The surface that the binder covered on its target, a low molecular weight protein arginine phosphatase from Bacillota, consisted of several loops and an adjoining stretch of helix. The binder was a 68-residue minibinder that laid two helices against it. All structures and binding outcomes here were computed, and none was tested by experiment.

Target sequence: MEEMKKLLFVCSGNTCRSPLAKVLAERIFQEEGLEGWEIDSAGTAALHGMSASRQAMSAASALELDLSAHQSKPLTQEAVSRADLILVMTAAHKKVVLSLVPQAAGKVYTVAELAGAAGDIADPFGGSVALYLEVARELQKHLKTIARQLKTNGLPRRGSALDKEEEGRREVKDENSTGQ

Starting binder: MINKEYKKVLIELIINEIRKEQRKIRKVRRKRRKSKGKDKKKLDKQLKQLIKELRQFEQKLRITLSSQ

Predicted complex (target, then binder):
Amino acid sequence: MEEMKKLLFVCSGNTCRSPLAKVLAERIFQEEGLEGWEIDSAGTAALHGMSASRQAMSAASALELDLSAHQSKPLTQEAVSRADLILVMTAAHKKVVLSLVPQAAGKVYTVAELAGAAGDIADPFGGSVALYLEVARELQKHLKTIARQLKTNGLPRRGSALDKEEEGRREVKDENSTGQ
Amino acid sequence: MINKEYKKVLIELIINEIRKEQRKIRKVRRKRRKSKGKDKKKLDKQLKQLIKELRQFEQKLRITLSSQ
């Protein structure tokens, strides 16, 4: 039985975007048949034990997801080191993660970046439930793309040039005939 | 277990979060002064939540500044 792969979502307070991303990913990974993943969340500036914001809970409920059991926790070096993939909401979060654990560079991406999109996941805090729902649907779209990529290709690799070089080797390998 | 570069980057992030909350609080307070009845009560709830989140970031900043 294979060990579970660990996915960690990161935002600032761990009361809005990263708890939403976690429960969305849990459902999406199950729907896409992507097994063997343990999904968690943390915050770069989080305290322990805070509930998800009311608007985040309402947005999750509108998508038939439940955040009522969520408890915030701070990002730790141990959590970063144990994770196989770390998805952050913004470039600023990425900078914090990499300053904490520089060797994590190969496994830290913004959600948008890994989904092949530009920009950051906007902070809906202080906005309406509708704004939170808009962010949740954006996360949902990106996470469907990410789940399909993970299912097909496994964990992402930095330096796609390495993958390109290996493809080139295989093509050359077929030409290695000295049948003279 | 906090190194110098991590502490610096984290402090900058927290200060930016605090500034964002302060701007939101000022905006809500201006709106609240012009409101009455149900609208004022709704803005009071929003203000209470924004102040709670500001205090959480301020507490995290204090913890981060005092860490070794």

Binder helix 1 ran from the target's helical V96, S99 and L100 past its loop residues T44, A45 and S12 to F125. Helix 2 stretched from target G126 and F125 to L47 and M50. Each trial altered the incumbent, the best design up to that point.

In trial 1, K24A/K52Q/K60E was predicted to reduce affinity sharply, and no reliable bound structure emerged. Binder K24 on helix 1 and K60 on helix 2 had hydrogen-bonded to the backbone of target F125 and A46, respectively, while K52 had no steady contact. Neither alanine nor glutamate can replace lysine as a donor, which may explain the loss.

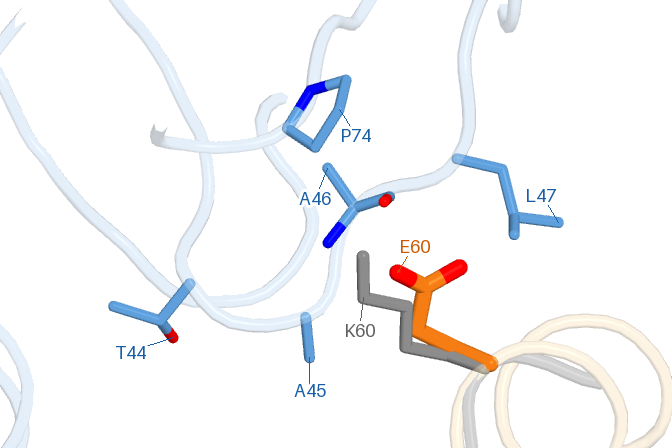
K60E laid onto the earlier pose near target A45, A46 and L47, with the old side chain gray, the new one orange and target residues blue. Dashes in these pictures mark polar contacts in a single prediction; the text counts only contacts that most of the models share.

Trial 2 set K24L/F57S against the incumbent, and its modelled binding was far inferior, with no dependable placement. Leucine could not supply K24's hydrogen bond, and serine removed the ring that helix 2 had rested on target S12 and A45. Either loss could have been responsible.

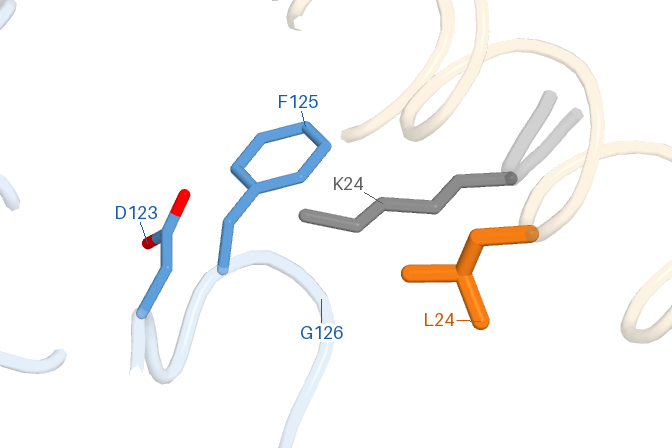
K24L beside target D123, F125 and G126.

The E5Q/Q46F variant of trial 3 was expected to bind less tightly than the incumbent. Binder position 5 only grazed target S99 before and after. On helix 2, F46 lay against target Q55, G126 and G127, but Q46's hydrogen bond to the G126 backbone was gone, as was binder F57's contact with target S12. The added nonpolar contact apparently did not compensate.

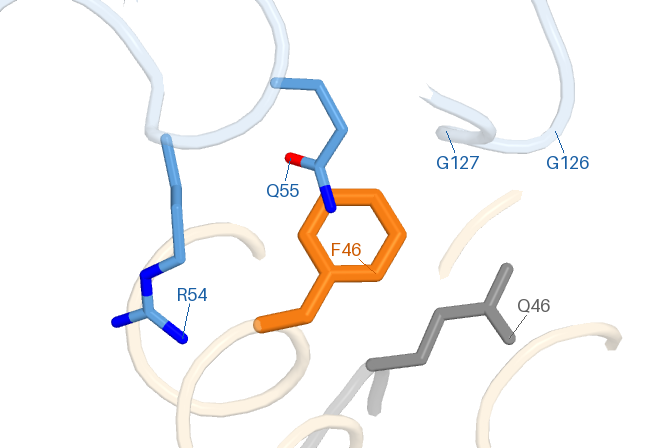
Q46F among target R54, Q55, G126 and G127.

In trial 4, I14V/E53P against the incumbent, the predicted advantage lay with the incumbent. The shorter valine on helix 1 scarcely reached target A45, and binder L10 lost touch with target T44. P53 still met target F125, but proline lacks a backbone amide hydrogen and may have strained helix 2.

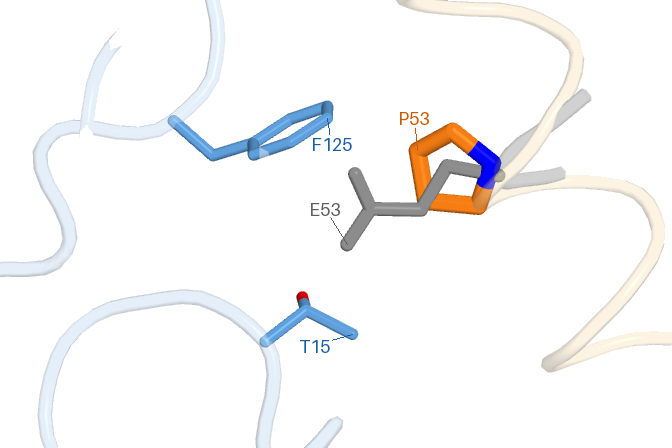
E53P near target T15 and F125.

The binder bearing V9W/E17S, in trial 5, was computed to engage the target far less tightly, and its position was uncertain. On helix 1, V9 had nestled against target K95, V96 and S99, where tryptophan may have been too bulky. Serine was probably too short to preserve binder E17's hydrogen bond to target S12.

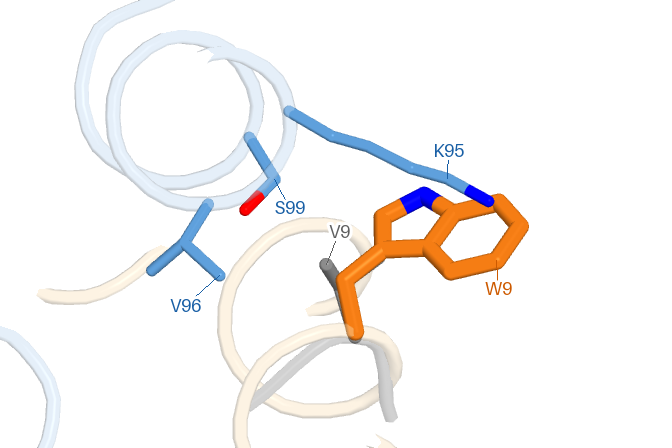
V9W laid onto the earlier pose beside target K95, V96 and S99.

For L50S/I63F, in trial 6, the prediction was a steep fall in affinity, without a credible complex. Binder L50 had covered target F125 and G126, a nonpolar patch that a small hydroxyl side chain would cover poorly. Farther along helix 2, I63 had only brushed target L47, and the effect of enlarging it could not be separated.

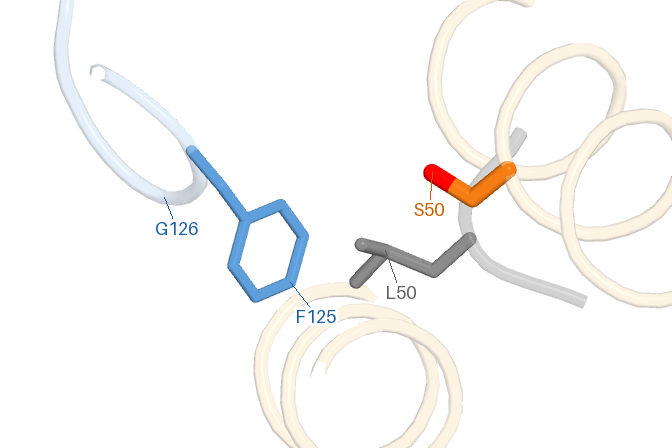
L50S facing target F125 and G126.

When M1L/E5L/L13Y was compared with the incumbent in trial 7, their predicted binding was about equal, and the incumbent stayed. Binder L1 and L5 made no steady contact. On helix 1, Y13 kept leucine's contacts with target A92 and V96 and added hydrogen bonds to target S12, T44 and H93. However, binder Y6, L10 and I14 lost their contacts with target V96, T44 and A45, respectively, perhaps cancelling the gain.

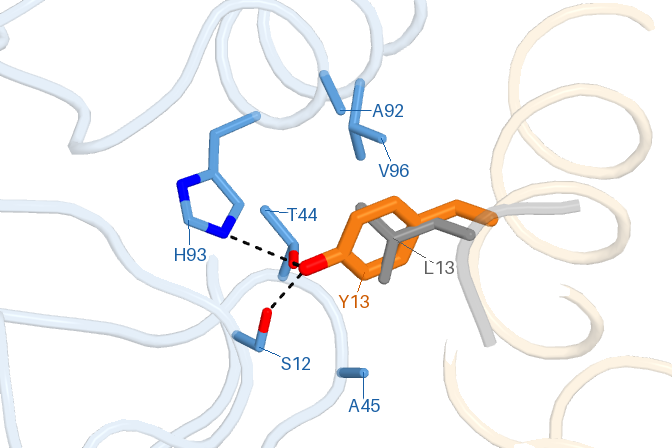
L13Y among target S12, T44, A92, H93 and V96.

The L10I/E53K variant of trial 8 was modelled as binding less tightly and could not be placed with confidence. Binder L10 had touched target T44, and E53 had leaned on target F125. Isoleucine branches closer to the backbone and lysine reverses the charge, but the contacts did not show which mattered.

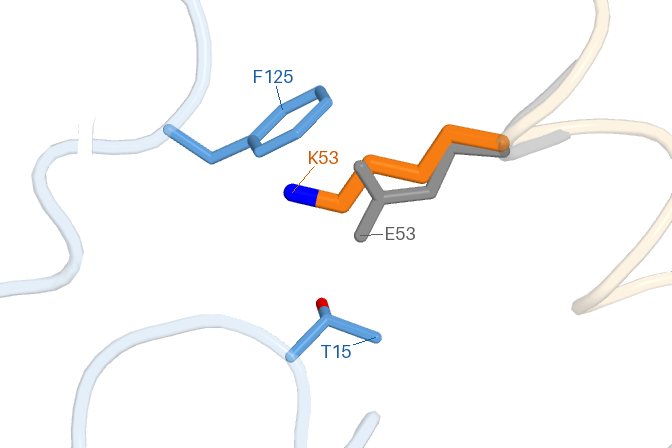
E53K laid onto the earlier pose near target T15 and F125.

Trial 9 pitted L10K/E21L against the incumbent, which held a large predicted advantage. The variant found no convincing binding position. Lysine put a charge where binder L10 had met target T44, possibly a costly place to bury one. Farther along helix 1, leucine replaced a glutamate lying against target F125, with no evident chemical mismatch.

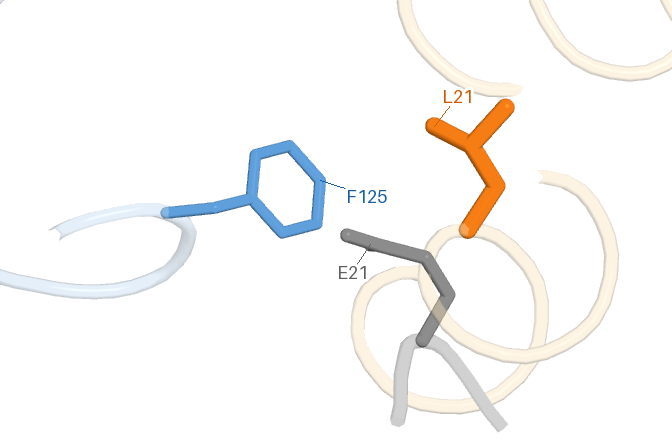
E21L beside target F125.

With E17Y/F57W/Q59I, in trial 10, the binder was expected to hold the target much more weakly, and its placement was unreliable. Binder E17 and F57 had both met target S12, so two larger rings there may have caused crowding. Isoleucine also replaced Q59, which had rested on target L47.

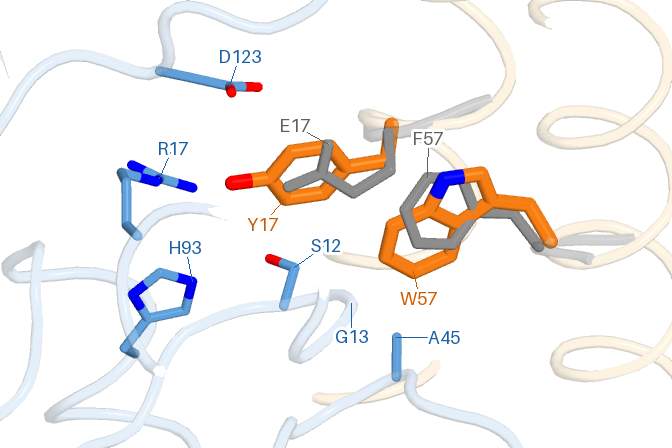
E17Y and F57W laid onto the earlier pose around target S12, G13, A45 and H93.

In trial 11, L10M/L13R was computed to be strongly affinity-reducing, leaving the bound arrangement unresolved. Binder L13 had sat against target A92 and V96, nonpolar neighbours that offer little to arginine's charge. Methionine was a milder substitution beside target T44, though its contribution remained unknown.

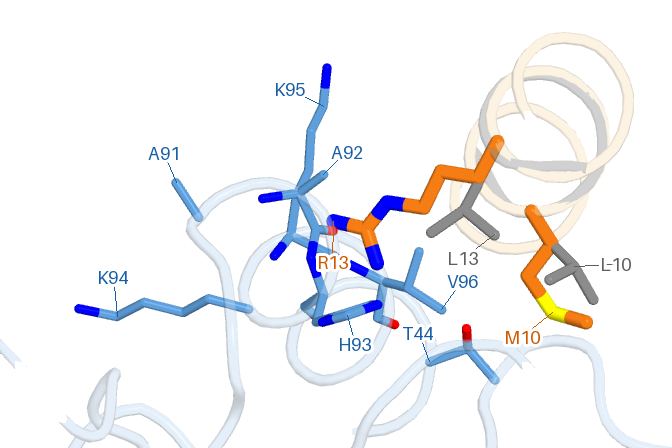
L13R and L10M laid onto the earlier pose near target T44, A92, H93 and V96.

Trial 12 compared L13H/Q59K with the incumbent, and its predicted binding was far superior, making it the new incumbent. Binder H13 hydrogen-bonded to target T44 while staying against V96, and K59 kept glutamine's contact with target L47. Binder Y6, L10 and I14 gave up the same contacts as in trial 7. A compact polar ring plausibly suited this boundary between polar and nonpolar surface, although K59 may have shared the credit.

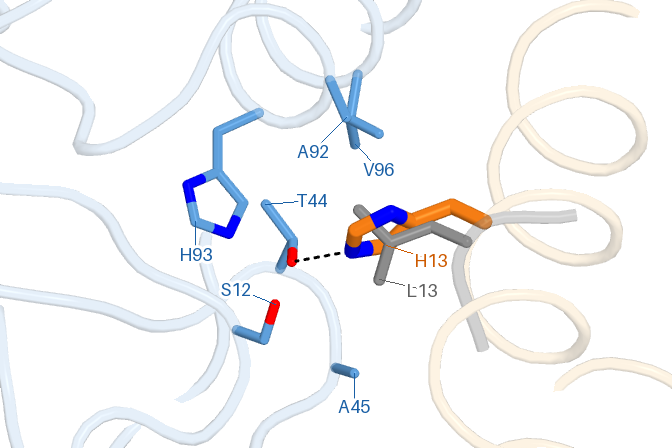
L13H among target S12, T44, H93 and V96.

The H13Q/Q49T/F57R variant of trial 13 was predicted to bind much less tightly than this incumbent, and the binder shifted on the target. Q13 kept the bond to target T44 but left V96, and T49 lost glutamine's faint contacts. R57 met target L47, whereas phenylalanine had covered G13 and A45. Binder K20 gained a salt bridge to target D123 but also approached the like-charged target R17, and binder E17 lost its bond to target S12. The new salt bridge evidently could not offset the losses.

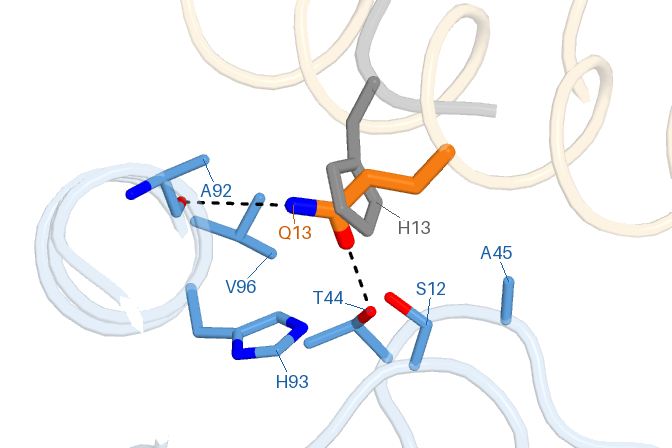
H13Q near target T44, H93 and V96.

Between F57L/I63L and the incumbent, in trial 14, the calculation heavily favored the incumbent and gave the variant no trustworthy position. The change at binder position 63, at the fringe of target L47, was conservative. That suggested, without proving, that nonpolar character alone could not replace F57's flat ring against target G13 and A45.

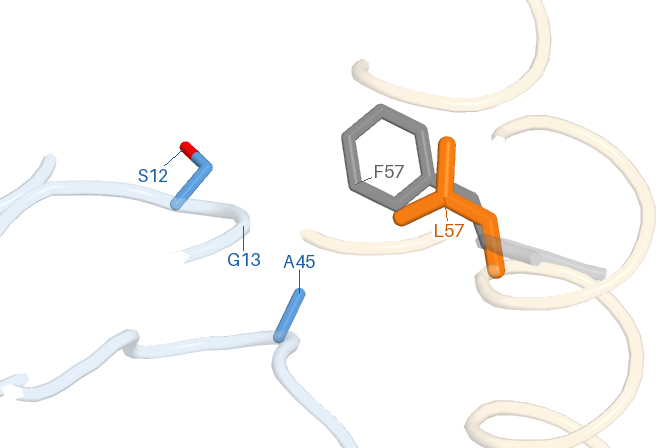
F57L facing target S12, G13 and A45.

The binder carrying Y6F/F57K, in trial 15, was modelled as engaging far less tightly, with no well-defined complex. F6 retained the ring that had lain against target S99 and L100, losing only a hydroxyl. The likelier cause was lysine, which put a flexible, charged chain on the small target residues G13 and A45.

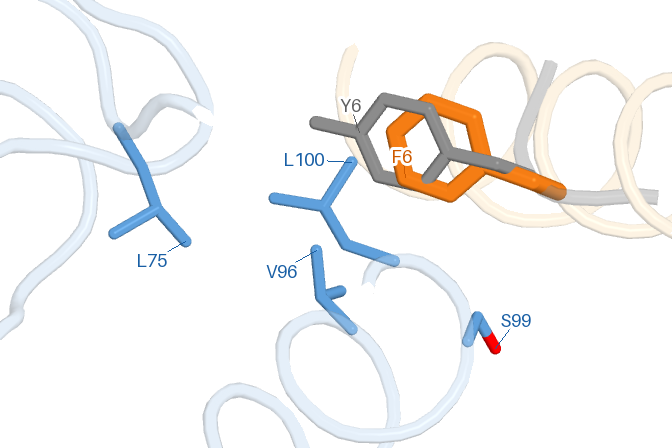
Y6F beside target V96, S99 and L100.

In trial 16, Q46V/F57N was predicted to lower affinity greatly, and the binder's location was again doubtful. Valine could not make Q46's hydrogen bond to the backbone of target G126, and asparagine offered little of F57's surface to target G13 and A45. Helix 2 had probably lost support at both sites.

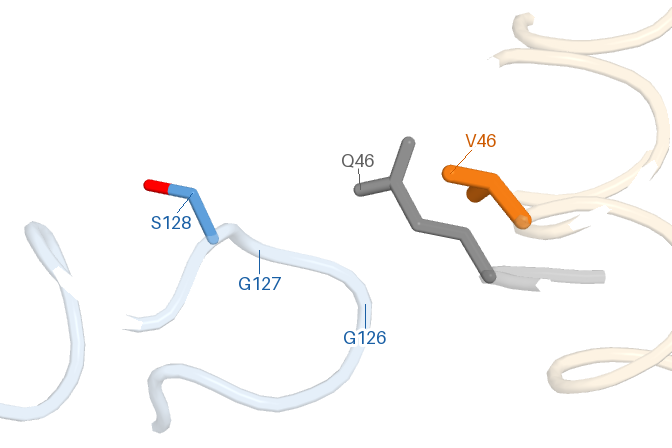
Q46V near target G126, G127 and S128.

Set against the incumbent in trial 17, N3S/K40R/Q56N showed superior computed binding and replaced it. Binder positions 3 and 40 had no steady target contact before or after. On helix 2, the shorter N56 stayed on target L47 but no longer reached M50, while binder F57 regained contact with target S12. The helix may have seated more closely, but no change was tested alone.

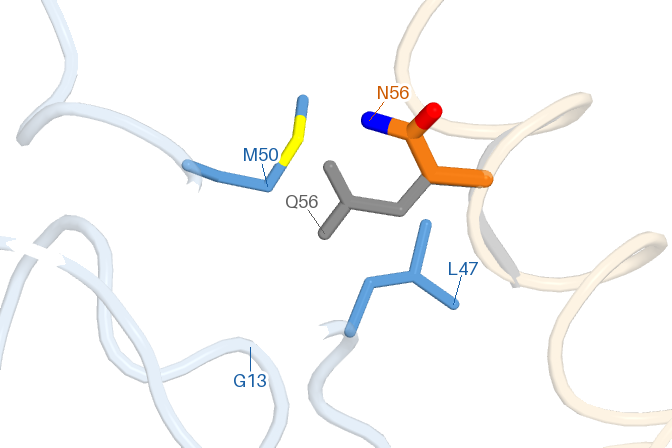
Q56N near target G13, L47 and M50.

The I11T/E53Q variant of trial 18 was expected to bind more tightly and became the incumbent. Binder position 11 had no steady target contact in either form. Q53 lay on target F125 as glutamate had, and binder K60 lost its hydrogen bond to the target A46 backbone. The contacts did not explain the gain, though a neutral amide may be cheaper than a charge to bury against an aromatic ring.

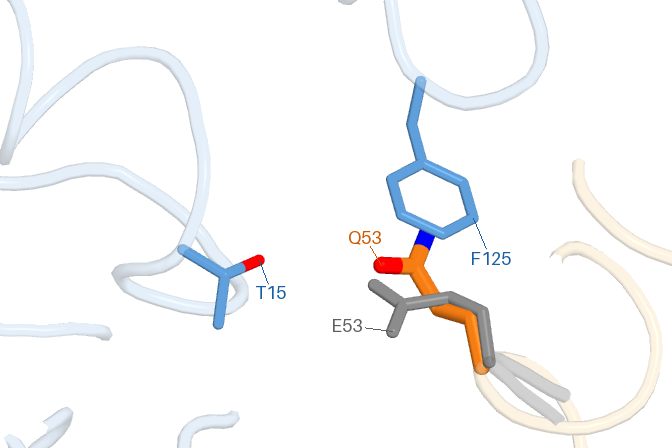
E53Q beside target T15 and F125.

This was the best design overall, carrying N3S/I11T/L13H/K40R/E53Q/Q56N/Q59K. Its interface was modelled with confidence, and its predicted binding was far better than that of the starting design.

Final binder: MISKEYKKVLTEHIINEIRKEQRKIRKVRRKRRKSKGKDRKKLDKQLKQLIKQLRNFEKKLRITLSSQ

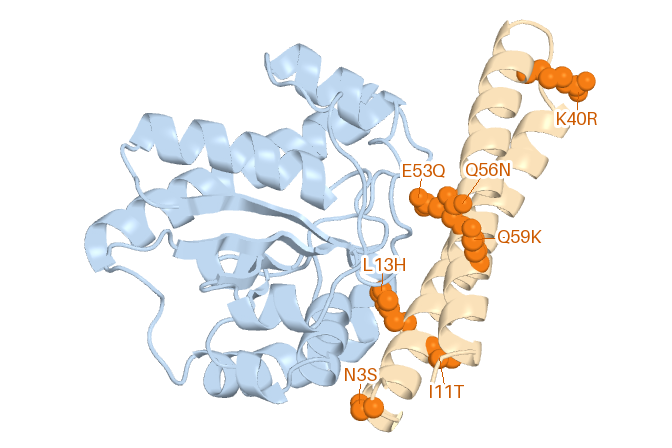
The final complex, with the target pale blue, the binder pale orange and side chains that differ from the start shown as orange spheres.

Because changes always came in groups, preferences at single positions remained inferences. On helix 1, the predictions favored Y6 and a compact V9 against the target's helical patch, and histidine at 13 to bond with target T44 while touching V96. They also favored keeping E17, bonded to target S12, and K24, which in the final model bonded to the target F125 backbone and formed a salt bridge with D123.

On helix 2, they favored Q46 as a donor to the target G126 backbone, nonpolar L50 and neutral Q53 against target F125, and N56 and K59 beside target L47. The most consistent signal was for phenylalanine at 57, over target S12 and A45, since every variant that replaced it was predicted to bind far worse. The predictions weighed against extra bulk at binder positions 9 and 17, arginine at 13, proline or lysine at 53, and removing the hydrogen-bond donors at 24 and 46.